Side-chain replacements in a minibinder against an Achromobacter antitoxin

The target is an MbcA/ParS/Xre antitoxin family protein from Achromobacter.

Target sequence: MPQPGPVAMSREYVVALYRGLRIVWLAELVFGDRDAARAWLDHPKVRLQGRAPLDTARTAREADLLERWLITIDEGNLI

Starting binder sequence: SEEEEEAVEEFLKERTEEAIELIREAMGPDADPDEAYELYLEIFDEEGGEDKWKKYIRVLLRRLRRRRRRDDDDDDDQ

All structures here, and the effect of each sequence change, are computed predictions rather than measurements.

1. Think of the binder's Glu42 to Gln as a neutral replacement for predicted binding. On helix 2, Glu42 forms a salt bridge with target Arg11, and Gln turns that into a hydrogen bond. A polar partner seems sufficient, perhaps because binder Glu46 also pairs with that arginine. The starting design remains the template, meaning the best design so far, on which each step is made.

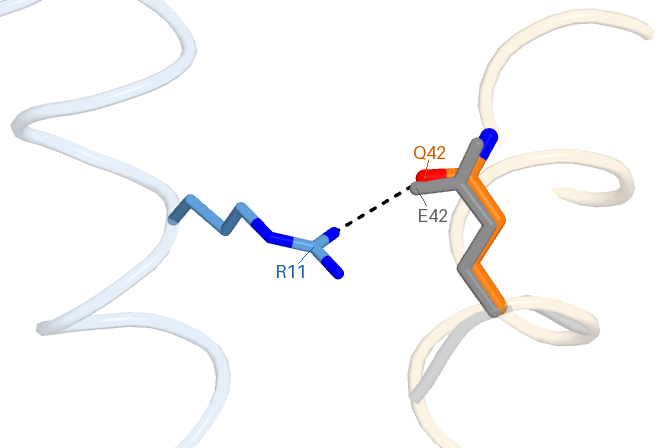
Glu42 to Gln beside target Arg11, with the old side chain in gray, the new one in orange and target residues in blue. Here and below, any dashes link polar atoms that lie close in one sampled model; a bond that most other predictions lack is treated as absent in the text.

2. Glu18 to Leu, applied to helix 1, yields a binder predicted to be equivalent to the template. Glu18 lies against target Leu21 and Trp25 and hydrogen bonds to the tryptophan, while Leu keeps only the packing with Trp25. A greasier contact with the ring may offset what is lost. Glu18 stays.

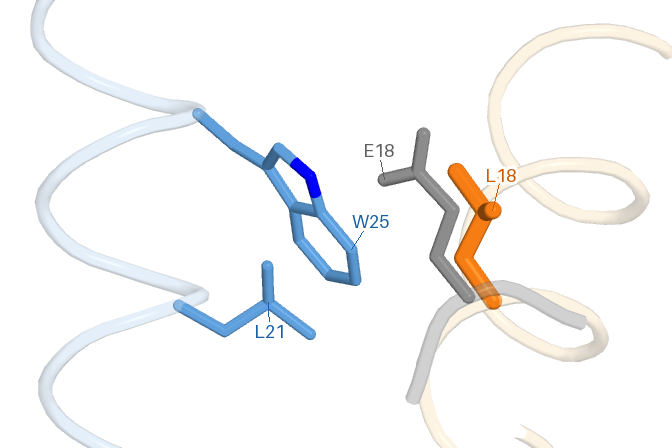
Glu18 to Leu, with target Leu21 and Trp25.

3. Lys52 to Arg makes predicted binding stronger. On helix 3, both side chains form salt bridges with target Asp64 and Glu67 while resting against the like-charged target Arg22. Arg gives up the packing against Glu67, but binder Lys55 gains a salt bridge to that residue. The broader guanidinium group may arrange this charged cluster more favorably. Arg52 joins the template.

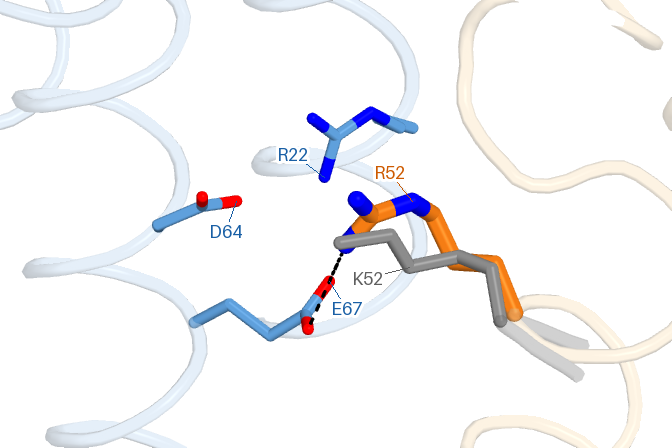
Lys52 to Arg, with target Arg22, Asp64 and Glu67.

4. Think of Ile43 to Val as leaving modelled binding about level. From helix 2, Ile43 covers a hydrophobic patch made of target Val14, Val15 and Tyr18. The shorter Val loses Val14 but still reaches the other two, which appears to be enough. The template keeps Ile.

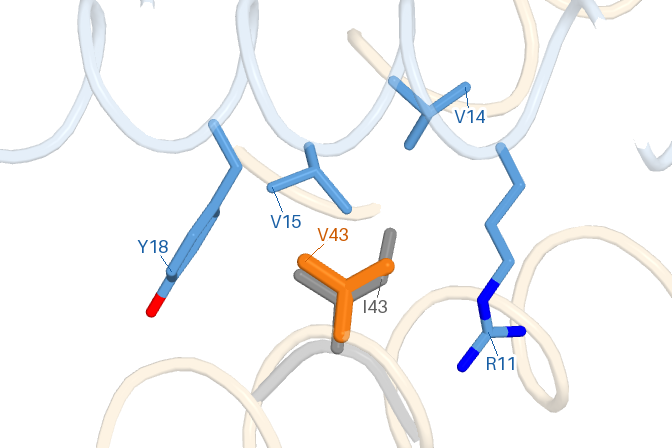
Ile43 to Val, with target Arg11, Val14, Val15 and Tyr18.

5. Glu25 to Ala yields a binder expected to match the template. This helix 1 position makes no lasting contact with the target in either form, so removing its charge probably takes nothing from the interface. The replacement is not carried forward.

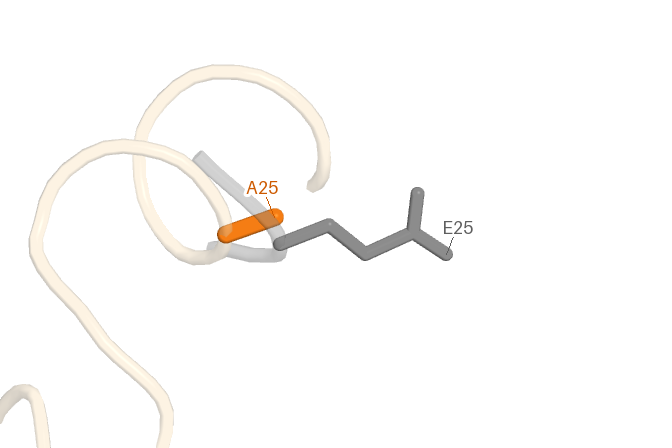
Glu25 to Ala, with no target residue close enough to draw.

6. Arg67 to Glu makes computed binding essentially no different. Neither side chain holds a contact with the target from this spot on helix 3, which may be why a charge reversal is tolerated. Elsewhere, binder Leu39 settles against target Arg11 without evident benefit. The binder keeps Arg67.

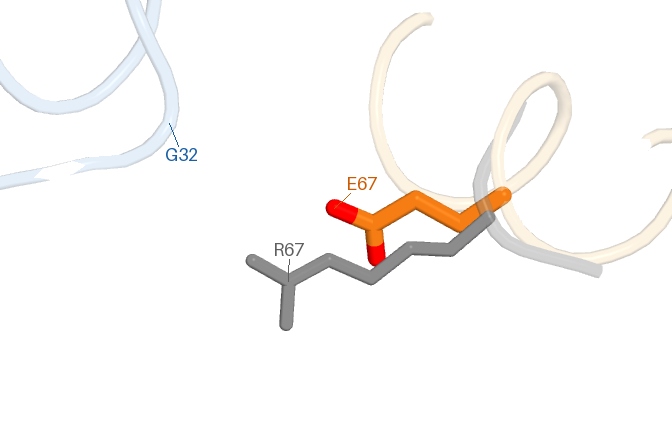
Arg67 to Glu, with target Gly32.

7. Think of Trp53 to Met as an upgrade to predicted binding. This helix 3 residue leans on target Trp25 both before and after, so the contacts alone do not explain the gain. One possibility is that flexible Met fits against the target's indole more easily than another bulky, rigid ring does. The template now carries Arg52 and Met53.

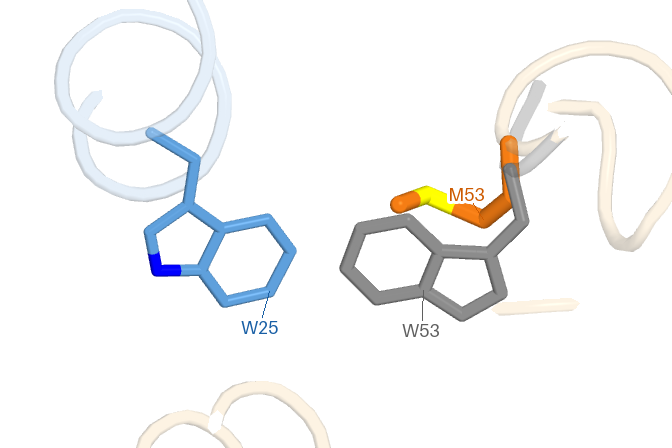
Trp53 to Met, with target Trp25.

8. Arg15 to Gln, applied to this template, yields a looser binder in the prediction. Gln still meets target Trp25 from helix 1, as Arg does. However, binder Met53 loses its contact with that ring, and binder Arg63 loses its hydrogen bonds to the backbone of target Leu29 and Val30. The long arginine may help organize the packing around Trp25, and it is retained.

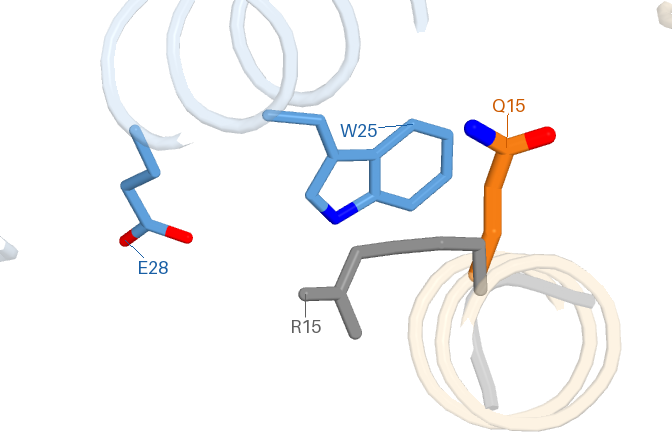
Arg15 to Gln, with target Trp25 and Glu28.

9. Ile43 to Asp makes predicted binding far weaker. Ile sits on target Val14, Val15 and Tyr18, whereas the Asp variant cannot be placed reliably on the target, so its contacts are unknown. Since the smaller Val is tolerated, the likely problem is burying a carboxylate against a nonpolar surface, where it sheds water with little in return. Ile43 stays.

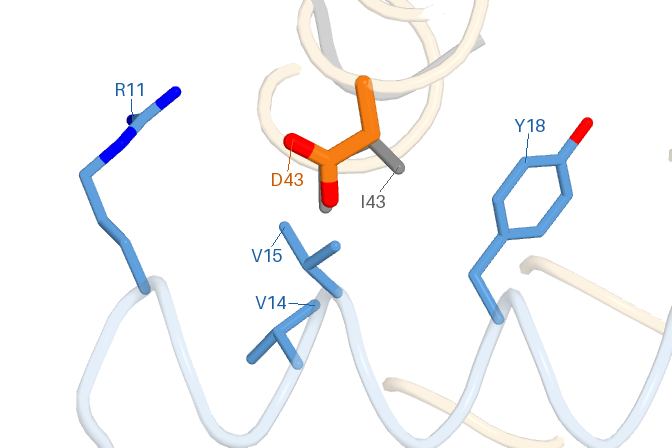
Ile43 to Asp, with target Arg11, Val14, Val15 and Tyr18.

10. Think of Arg63 to Lys as an even trade for modelled binding. On helix 3, Arg63 hydrogen bonds to the backbone of target Leu29 and Val30 and touches target Gly32. Lys keeps only the bond to Val30, but also packs against that residue and forms a salt bridge with target Asp74. Binder Val59 meanwhile loses target Leu26. Gains and losses seem to cancel, and the template is unchanged.

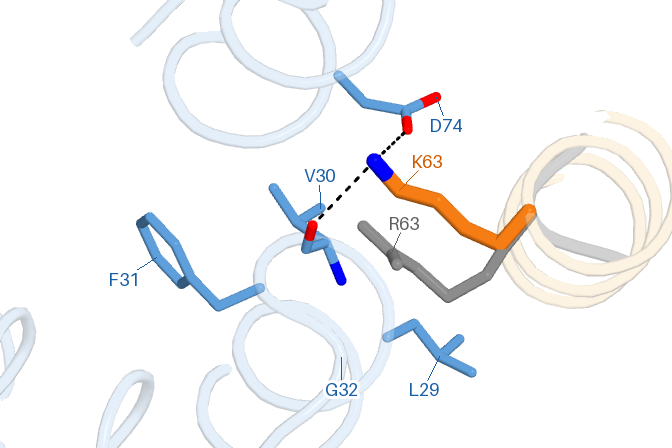
Arg63 to Lys, with target Leu29, Val30, Phe31, Gly32 and Asp74.

11. Phe11 to His yields a binder predicted to hold the target more loosely. The phenyl ring on helix 1 rests on target Leu29, while His finds no stable contact, and binder Arg66 also stops packing against target Asn77. The smaller, more polar imidazole is probably a poor cover for a leucine. The template keeps Phe11.

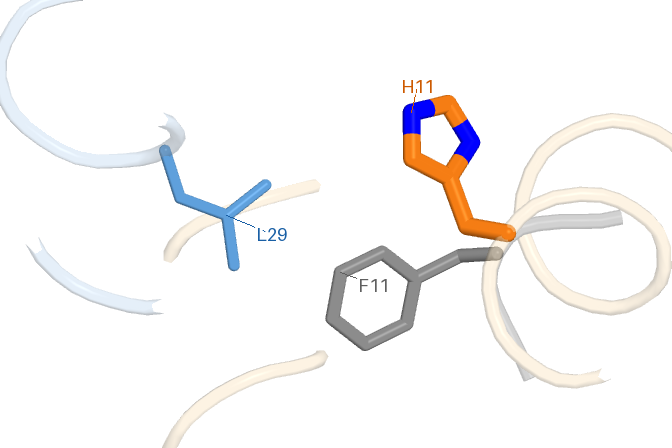
Phe11 to His, with target Leu29.

12. Phe44 to Leu makes computed binding weaker. Both residues only graze target Tyr18 from helix 2, so direct contacts do not account for the drop. Phe may instead support the binder's own helix packing, holding its neighbors in position. The replacement is dropped.

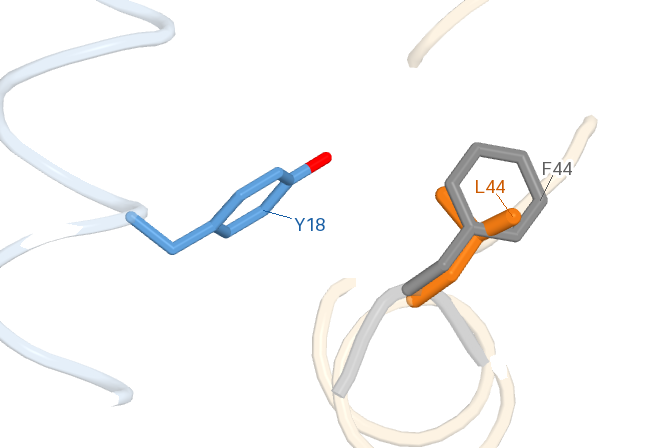
Phe44 to Leu, with target Tyr18.

13. Think of Glu3 to Arg as neutral for predicted binding. Near the start of helix 1, neither residue engages the target in any sustained way, so the sign of the charge seems to matter little. Glu3 stays.

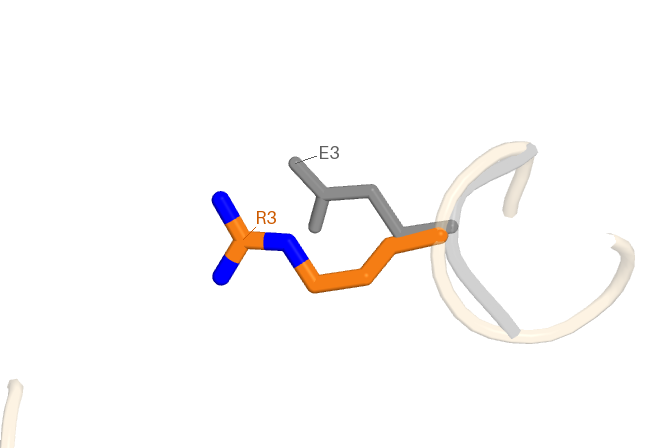
Glu3 to Arg, with no target residue near enough to show.

14. Leu39 to Phe, applied to helix 2, yields a binder modelled as on a par with the template. Leu only brushes target Arg11 and Val14, and the larger Phe packs against both. On helix 3, however, binder Val59 and Arg66 lose their packing with target Leu26 and Asn77, respectively, and binder Arg63 loses its bond to the backbone of target Leu29. The local gain may be paid for there. Leu39 is retained.

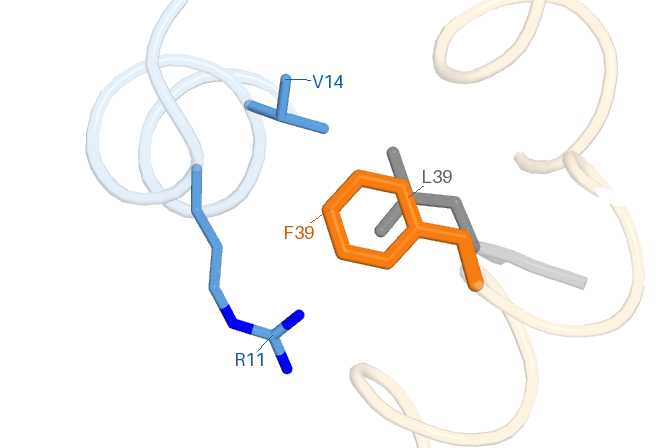
Leu39 to Phe, with target Arg11 and Val14.

15. Leu22 to Ile makes no real difference to expected binding. From helix 1, Leu reaches target Leu17 and Leu21, while Ile reaches only Leu21. Binder Arg63 also loses its bonds to the backbone of target Leu29 and Val30, which suggests that their loss alone does not explain step 8. The template is unchanged.

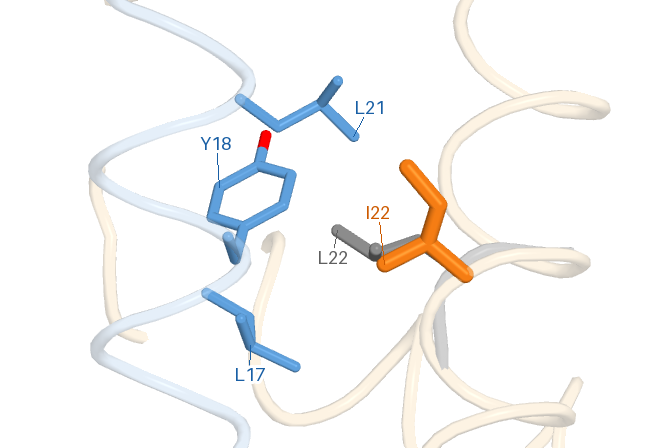
Leu22 to Ile, with target Leu17, Tyr18 and Leu21.

16. Think of Leu60 to Ile as a downgrade to predicted binding. Both isomers contact target Leu29 from helix 3, but with Ile, binder Val59 comes off target Leu26 and binder Arg63 comes off target Gly32. Ile branches next to the backbone and may shift how the helix sits. The Val59 contact is unlikely to be the whole reason, since steps 10 and 14 lose it at no net cost. Leu60 stays.

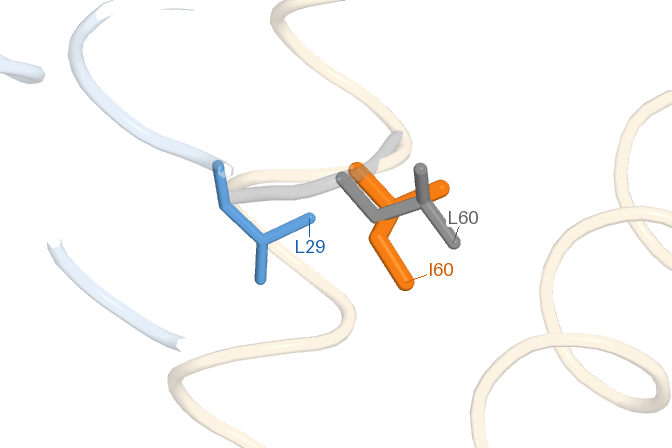
Leu60 to Ile, with target Leu29.

17. Leu22 to Phe yields a binder with about the template's predicted affinity. Phe preserves the contacts with target Leu17 and Leu21, and binder Ala26 now meets target Tyr13, while binder Arg63 again loses its bonds to the target backbone. The position seems to accept several hydrophobic shapes. The template keeps Leu.

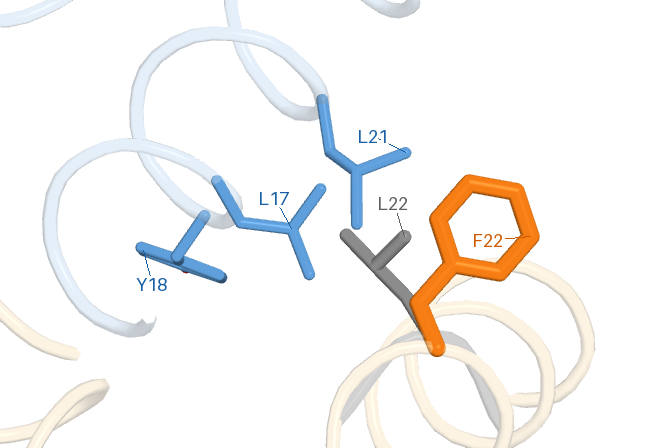
Leu22 to Phe, with target Leu17, Tyr18 and Leu21.

18. Ala19 to Val makes modelled binding weaker. Both residues nestle against target Tyr18 and Trp25 from helix 1, but with Val, binder Leu22 loses touch with target Leu21. The extra methyl groups probably prop the helix away where Ala allows a close approach. Ala19 is kept.

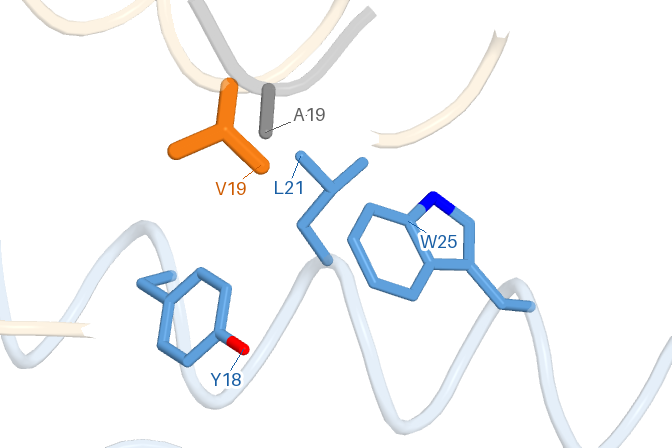
Ala19 to Val, with target Tyr18, Leu21 and Trp25.

The best design overall is the template from step 7, which carries Lys52 to Arg and Trp53 to Met. It is predicted to bind far better than the starting design, and its interface is modelled with confidence.

Final binder sequence: SEEEEEAVEEFLKERTEEAIELIREAMGPDADPDEAYELYLEIFDEEGGEDRMKKYIRVLLRRLRRRRRRDDDDDDDQ

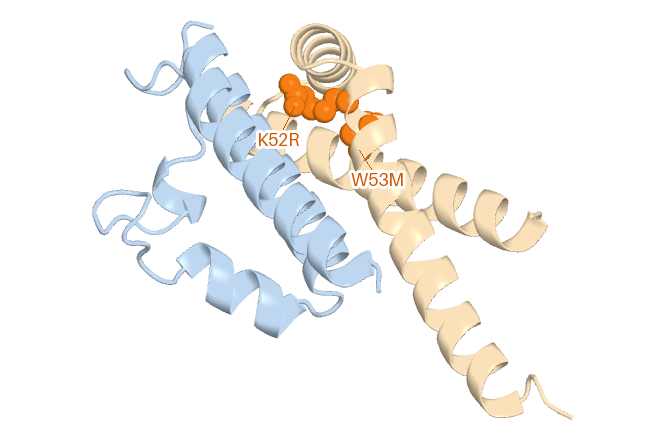
The whole final complex, with the target in pale blue, the binder in pale orange and the side chains that differ from the start as orange spheres.

For this target, the predictions favor a closely fitted hydrophobic center. Target Leu29 is best served by the binder's Phe11 and Leu60. Around target Trp25, the preferred binder residues are a long Arg15, a small Ala19 and a flexible Met53. Binder position 43 needs a nonpolar side chain, Ile or Val, for the patch at target Val15 and Tyr18, while binder position 22 accepts Leu, Ile or Phe against target Leu21. The binder's Phe44 is worth keeping despite its marginal contact.

Around that center, the favored design pairs complementary charges. Arg does better than Lys at binder position 52, facing target Asp64 and Glu67. Binder position 42 can meet target Arg11 with Glu or Gln, and position 63 can reach the target backbone with Arg or Lys. The modelled interface also has binder Glu47 pairing with target Arg19 and Arg22, binder Tyr56 hydrogen bonding to target Arg22 and Glu67, and binder Arg62 pairing with target Asp74, although no step tests those positions.

Above all, the predictions argue against Asp at binder position 43. They also disfavor His at 11, Gln at 15, Leu at 44, and the β-branched Val at 19 and Ile at 60. Changing the charge at binder positions 3, 25 and 67, which lack steady contact with the target, brings no predicted gain.